Side-chain replacements in a nanobody against a CENP-V/GFA domain protein

The target, a CENP-V/GFA domain-containing protein from Alphaproteobacteria: MTGTCLCGAVSVTIDAKPDFIHDCNCDLCRKSGGAWGYFSASQISTDGSTLSVMRTDKAEPAAEVHSCRSCSATTHFTMAKSFTDKHGPIDMVGVNMRLFSPMDLEGVEVRFPNGRDWSGDGAFEYRRPAITIGDDIGW

The starting nanobody: EVQLVESGGGLVQAGGSLGLSCSASGLDFSRYDMGWYRQAPGKQREFVARISNYGRLFYADTVKGRFTISRDNAKNTVYLQMNSLKPEDTAVYYCSSLGVFLKFYWGQGTLVTVSS

In silico complex, binder last:
Amino acid sequence: MTGTCLCGAVSVTIDAKPDFIHDCNCDLCRKSGGAWGYFSASQISTDGSTLSVMRTDKAEPAAEVHSCRSCSATTHFTMAKSFTDKHGPIDMVGVNMRLFSPMDLEGVEVRFPNGRDWSGDGAFEYRRPAITIGDDIGW
Amino acid sequence: EVQLVESGGGLVQAGGSLGLSCSASGLDFSRYDMGWYRQAPGKQREFVARISNYGRLFYADTVKGRFTISRDNAKNTVYLQMNSLKPEDTAVYYCSSLGVFLKFYWGQGTLVTVSS
């Protein structure tokens, strides 16, 4: 299945629905608009030109967030080189699931981590119950 | 509670072999990347090997061709086979897990001593 940015210049193709979507309320996620499905690099392909940036509000950011150069839609994140240089290679790409039609995501659980209050250590707490995407459930 | 328990450490002669294992509990093992790190006296902890939840393998350059990481999801266990051991491989070896939250969990460590 394929999701696109607003203008269509960037596309992200995935082999299958994600196991769940994280709709986190931390500053990165709120300000980028990203809601993430997580994939191996082998499970996705991207096409089109993006601008990547690292968050500036943390000392050791783990991810580079990508957006369309033309329409600014957030598309995906990749592992920051500085993070993998320190910790070794990590095979993970986050895809902004808002690029996809809700019809393509039917049956997928959306989880709502409280990233705003998370210390960076320990398990996430959730700020509301998870929902499952369907005909009557808007996400 | 996530628990990672290493075993298999010990004293071995240079050129010898040793197998480490790490049993995991308190997590959905098949969804986690599993790895090994090591810390020699006076040095920082360094990456040794990782096996992703999709089975992709990564090794530090210093161990490529000598060490092999593997996992058995049915047993919630990750392994590190170490061959052609050198004195510079002497360290405490730590099992690690890494989930989609980019959070590391660590075991207590197991000591490997390689004598010349």

The site consists largely of target loops, with some strand and helix. The binder's framework and CDR2 meet the target's His87 to Asp91 stretch, while CDR3 covers hydrophobic residues including Tyr38, Met79, Met92 and Phe124. Numbering is sequential along each chain, not by an antibody scheme.

All structures and outcomes here are a prediction model's estimates, and none is a laboratory measurement. Each step makes replacements in the binder and is compared with the parent, the best design so far.

Step 1. Problem: What follows from changing phenylalanine 101 to methionine in CDR3? Solution: Predicted affinity increases. Methionine keeps the ring's contacts with target His22 and Phe124 and adds Pro113 and Trp118, probably because a flexible chain fits better among these rings. Binder Val100 also gains target Phe20. This variant becomes the parent.

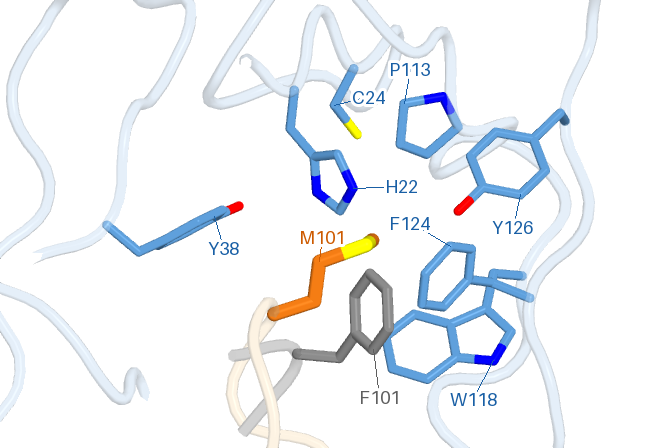
Phenylalanine 101 to methionine near target His22, Pro113, Trp118 and Phe124, with the old side chain gray, the new one orange and target residues blue. Dashes in these pictures mark polar contacts in a single prediction; only those that persist from model to model count as bonds in the text.

Step 2. Problem: How does phenylalanine 58 to leucine in CDR2 fare alongside leucine 102 to alanine in CDR3? Solution: The pair ranks far lower, and the model cannot place the binder reliably. In the parent, Phe58 lies against target Pro89 and Asp91, and Leu102 against target Ala62, Met79 and Met92. Both replacements remove hydrophobic surface, so either could be responsible.

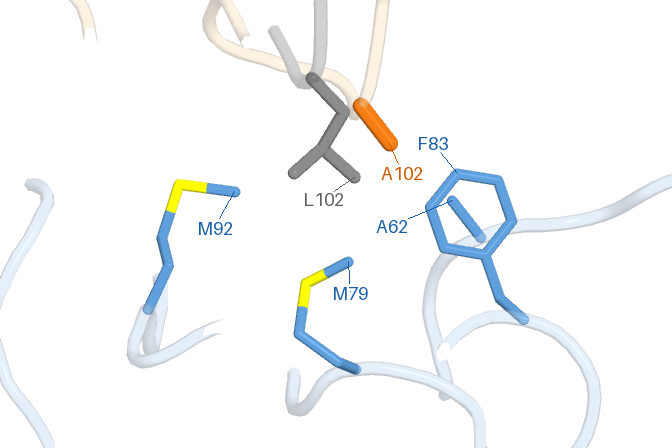
Leucine 102 to alanine beside target Ala62, Met79, Phe83 and Met92.

Step 3. Problem: What does leucine 102 to valine do? Solution: The variant is predicted to bind more weakly. Valine retains target Ala62 and Met79 but trades Met92 for Phe83. The shorter side chain seems unable to span this hydrophobic pocket.

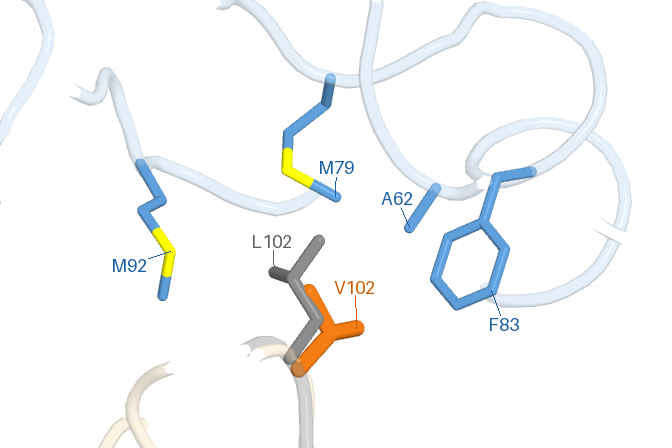
Leucine 102 to valine among target Ala62, Met79, Phe83 and Met92.

Step 4. Problem: What comes of aspartate 33 to lysine in CDR1 with valine 100 to tyrosine in CDR3? Solution: Predicted affinity decreases. Aspartate only grazes target Asp91, whereas lysine lies along Ile90, Asp91 and Met92 and hydrogen-bonds to the Asp91 backbone. Tyrosine meets target Phe20, His22 and Tyr38, as valine does. Binder Met101, however, loses target Pro113 and Trp118, so the added bulk may displace CDR3.

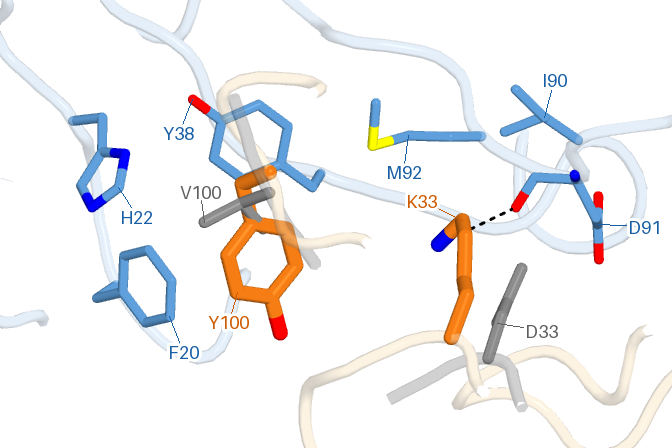
Valine 100 to tyrosine and aspartate 33 to lysine, with target Phe20, His22, Tyr38 and Ile90 to Met92.

Step 5. Problem: What is the effect of arginine 56 to histidine in CDR2? Solution: The ranking is essentially unchanged, and the parent stays. A hydrogen bond replaces the salt bridge to target Asp91, while binder Tyr54 switches its hydrogen bond from target Gln43 to the Tyr38 backbone. A polar partner for Asp91 appears sufficient, even without a full positive charge.

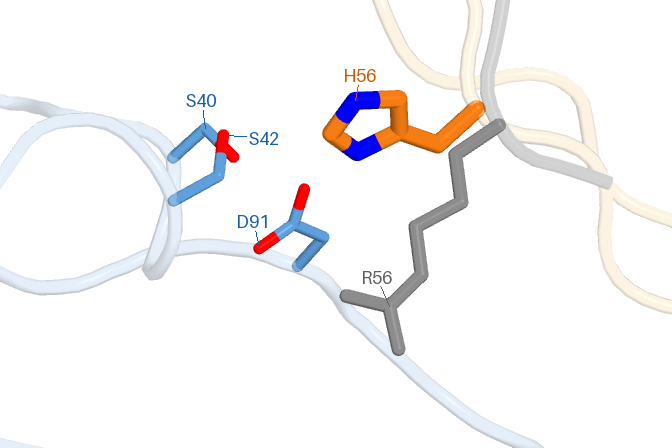
Arginine 56 to histidine near target Ser40, Ser42 and Asp91.

Step 6. Problem: How does arginine 56 to glutamate combine with leucine 102 to phenylalanine? Solution: The combination is inferior by the score. Glutamate puts a negative charge beside target Asp91, where arginine forms a salt bridge. Phenylalanine keeps leucine's partners and adds target Ala63 and Phe77. Repulsion is a plausible cause, though this step cannot separate the replacements.

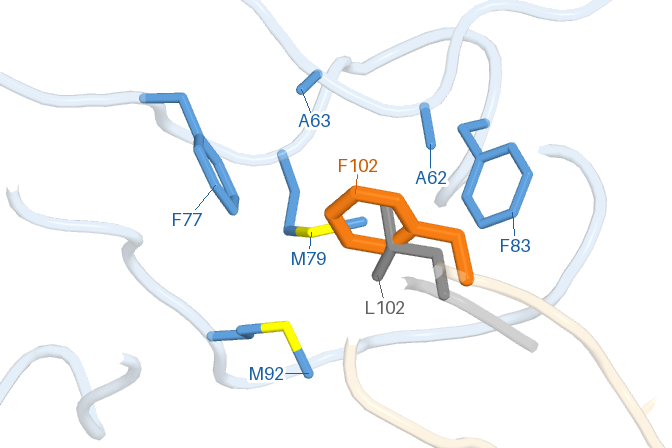
Leucine 102 to phenylalanine with target Ala62, Ala63, Phe77, Met79, Phe83 and Met92.

Step 7. Problem: How does the complex respond to lysine 103 to leucine in CDR3? Solution: Predicted affinity holds about level, so lysine stays. Leucine rests on target Trp118 and Gly122, as lysine does, and adds Asp121. The position apparently does not depend on a positive charge.

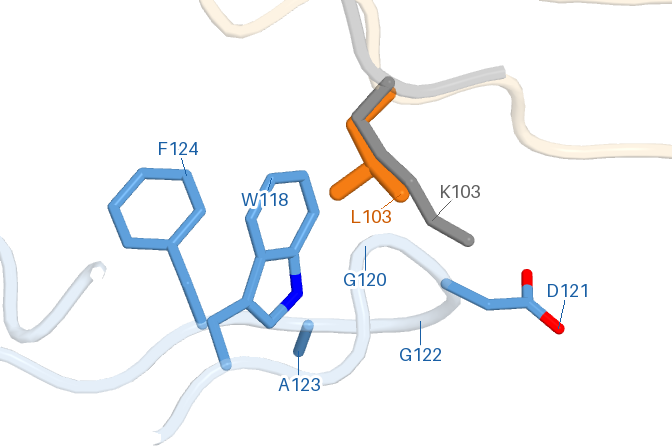
Lysine 103 to leucine beside target Trp118 and Gly120 to Phe124.

Step 8. Problem: What results from arginine 31 to tyrosine in CDR1 plus arginine 56 to histidine? Solution: The variant ranks about even with the parent, which is retained. Tyrosine still touches target Asp19, but loses both the salt bridge to it and arginine's close approach to the like-charged target Arg111; these effects may cancel. Histidine hydrogen-bonds to target Ser40 and Asp91. Neither salt bridge looks essential.

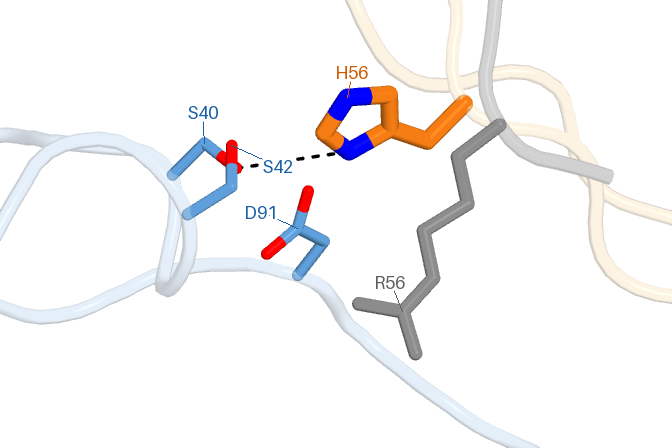
Arginine 56 to histidine with target Ser40, Ser42 and Asp91.

Step 9. Problem: What happens with phenylalanine 58 to tyrosine? Solution: The replacement is predicted to destabilize the complex. Both rings lie against target Pro89 and Asp91, so the contacts do not explain the loss. The added hydroxyl may be poorly accommodated.

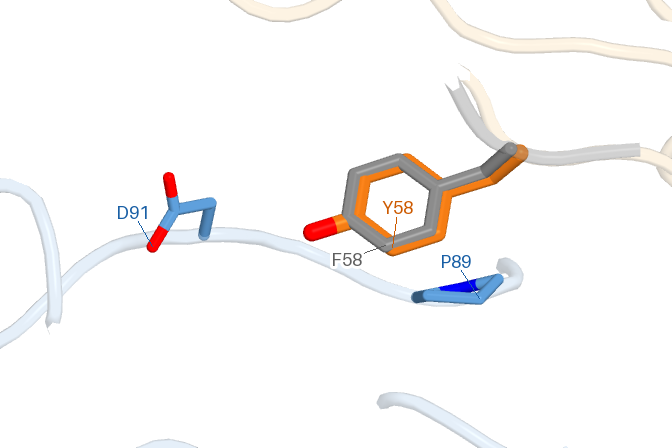
Phenylalanine 58 to tyrosine against target Pro89 and Asp91.

Step 10. Problem: Where do arginine 50 to glutamine and phenylalanine 58 to histidine, both in CDR2, leave the design? Solution: Predicted affinity decreases sharply, and no dependable binding mode emerges. The parent's Arg50 hydrogen-bonds to the backbone of target His87 and Pro89, and its Phe58 covers that same proline. A shorter donor and a more polar ring could each loosen the hold on this stretch.

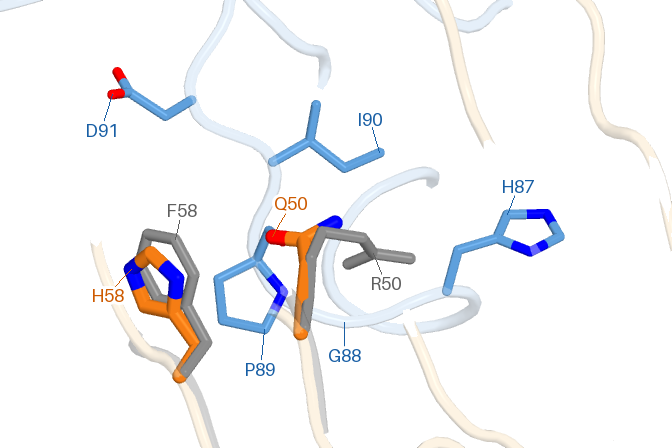
Arginine 50 to glutamine and phenylalanine 58 to histidine, overlaid on the parent's pose, beside target His87 to Asp91.

Step 11. Problem: What do leucine 98 to arginine and lysine 103 to alanine do in CDR3? Solution: This variant is far inferior by the score, and its placement is uncertain. Arginine brings charge to where leucine meets the hydrophobic target Ile90, and alanine removes most of the chain lying on target Trp118. Either could be costly.

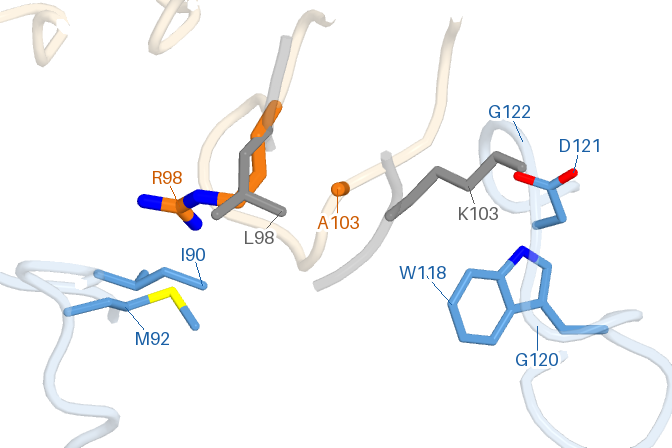
Lysine 103 to alanine and leucine 98 to arginine near target Ile90, Met92, Trp118 and Asp121.

Step 12. Problem: How does arginine 50 to lysine perform with lysine 103 to proline? Solution: The binder is predicted to bind much more weakly, with no trustworthy pose. Lysine keeps the charge but lacks arginine's broad guanidinium group for bridging the backbone of target His87 and Pro89. Proline may distort CDR3 beside target Trp118. Their separate effects are unknown.

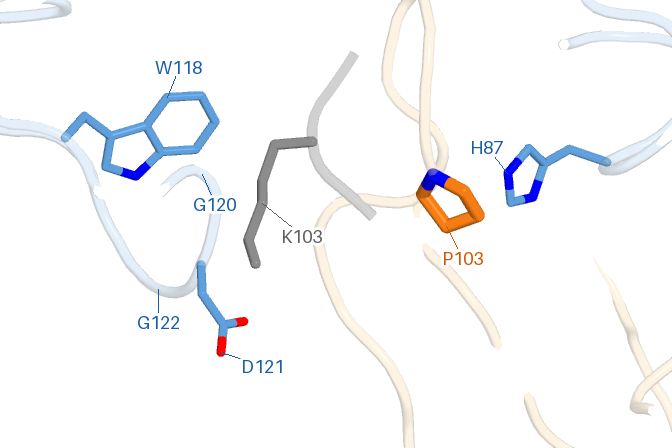
Lysine 103 to proline, overlaid on the parent's pose, near target Trp118 and Gly120 to Gly122.

Step 13. Problem: What follows from leucine 102 to glycine? Solution: The design ranks far lower and cannot be positioned with confidence. Glycine offers no side chain to target Ala62, Met79 and Met92, and may also loosen the loop. Together with the valine result, this suggests that the pocket needs filling.

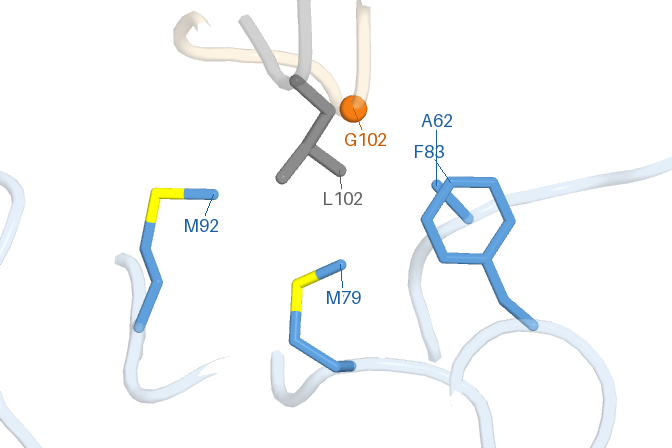
Leucine 102 to glycine beside target Ala62, Met79, Phe83 and Met92.

Step 14. Problem: What does arginine 50 to glutamine do alone? Solution: Predicted affinity decreases steeply, again without a reliable pose. This replacement is therefore enough to account for the drop in step 10. Glutamine is neutral and probably too short to reproduce arginine's bonds to the backbone of target His87 and Pro89.

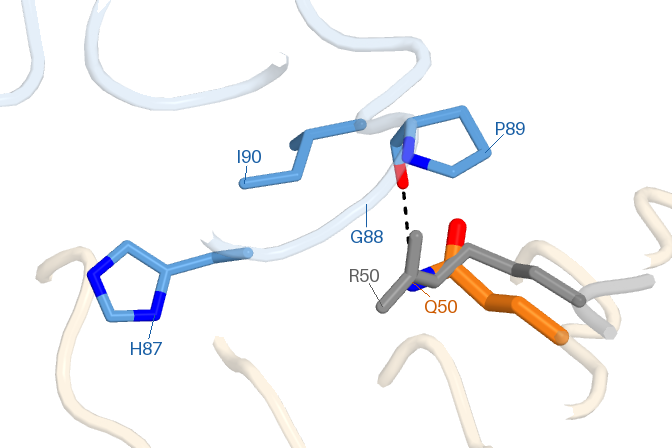
Arginine 50 to glutamine near target His87, Gly88, Pro89 and Ile90.

Step 15. Problem: What is the effect of tyrosine 54 to tryptophan in CDR2? Solution: It is predicted to stabilize the complex. Tyrosine touches target Ser40 and hydrogen-bonds to Gln43. Tryptophan gives up that bond but spreads across target Tyr38, Phe39, Ser40 and Met92, and the broader packing likely outweighs the loss. This variant is the new parent.

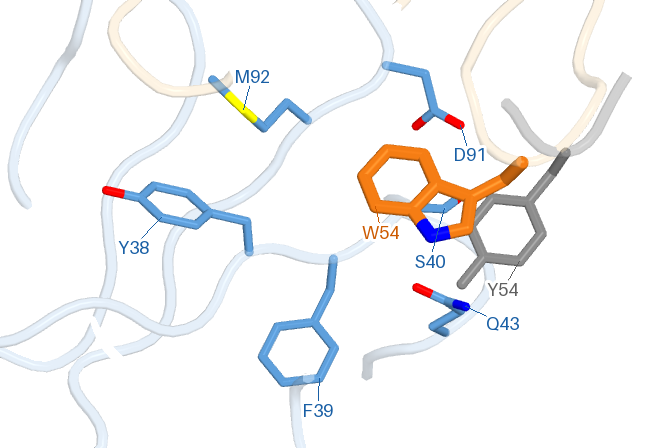
Tyrosine 54 to tryptophan among target Tyr38, Phe39, Ser40, Gln43 and Met92.

Step 16. Problem: What comes of leucine 57 to isoleucine in CDR2 with lysine 103 to glutamate? Solution: The pair ranks higher, and both are carried forward. Neither residue at 57 makes a lasting target contact. In this parent, lysine bonds to the target's Gly120 backbone and forms a salt bridge with Asp121; glutamate loses both, keeps Trp118, and lies against Asp121, Gly122 and Phe124. The backbone of binder Phe104 gains a hydrogen bond to target Asp121, and binder Met101 and Leu102 pick up target Pro113 and Phe83, respectively. Charge does not explain the gain. CDR3 may simply sit better, but neither replacement can be credited alone.

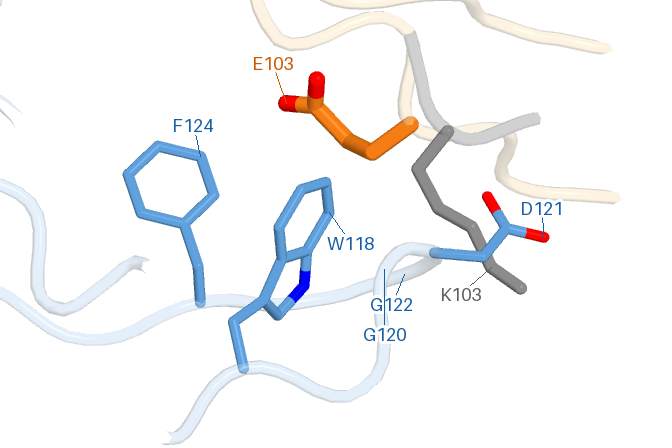
Lysine 103 to glutamate beside target Trp118, Gly120, Asp121, Gly122 and Phe124.

Step 17. Problem: How does leucine 102 to phenylalanine fare by itself? Solution: Predicted affinity barely moves, so leucine stays. The ring keeps target Ala62, Met79, Phe83 and Met92 and adds Phe77, suggesting room for extra bulk but no reward for it. This points toward binder Glu56 as the liability in step 6, although the parents differ.

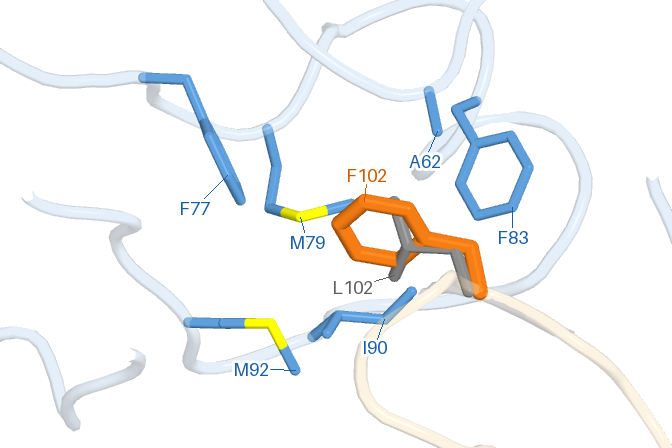
Leucine 102 to phenylalanine among target Ala62, Phe77, Met79, Phe83 and Met92.

The best design overall comes from step 16 and carries Trp54, Ile57, Met101 and Glu103. It ranks far higher than the start, with a confidently predicted interface.

Its sequence: EVQLVESGGGLVQAGGSLGLSCSASGLDFSRYDMGWYRQAPGKQREFVARISNWGRIFYADTVKGRFTISRDNAKNTVYLQMNSLKPEDTAVYYCSSLGVMLEFYWGQGTLVTVSS

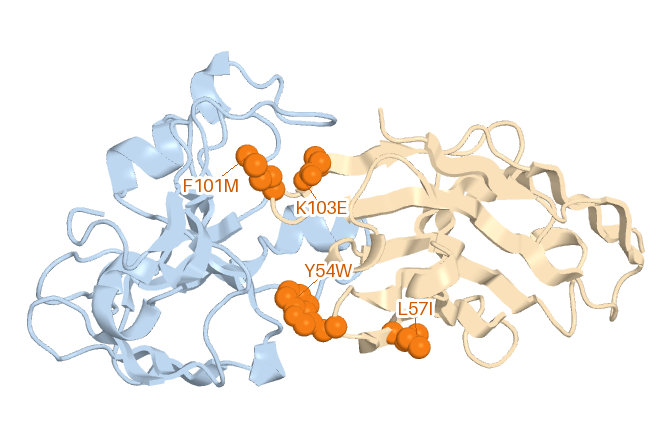
The whole final complex, with the target pale blue, the binder pale orange and side chains that differ from the start as orange spheres.

Against this target, the predictions favor two anchors: binder Arg50, bonding to the backbone of target His87 and Pro89, and a large hydrophobic residue at binder 102, leucine or phenylalanine, facing target Met79 and Met92. They also favor tryptophan at binder 54 over target Tyr38 and Phe39, flexible methionine at binder 101 among target His22, Trp118 and Phe124, and phenylalanine at binder 58 on target Pro89. Binder 56 accepts arginine or histidine opposite target Asp91, and binder 103 accepts longer side chains of varied charge along target Trp118.

The predictions argue against shortening binder 50 or 102 and against tyrosine at 58. Seen only in pairs, and so less certainly unfavorable, are lysine at binder 33, glutamate at 56, arginine at 98, tyrosine at 100, and alanine or proline at 103. Close packing and backbone hydrogen bonds appear to matter more here than salt bridges.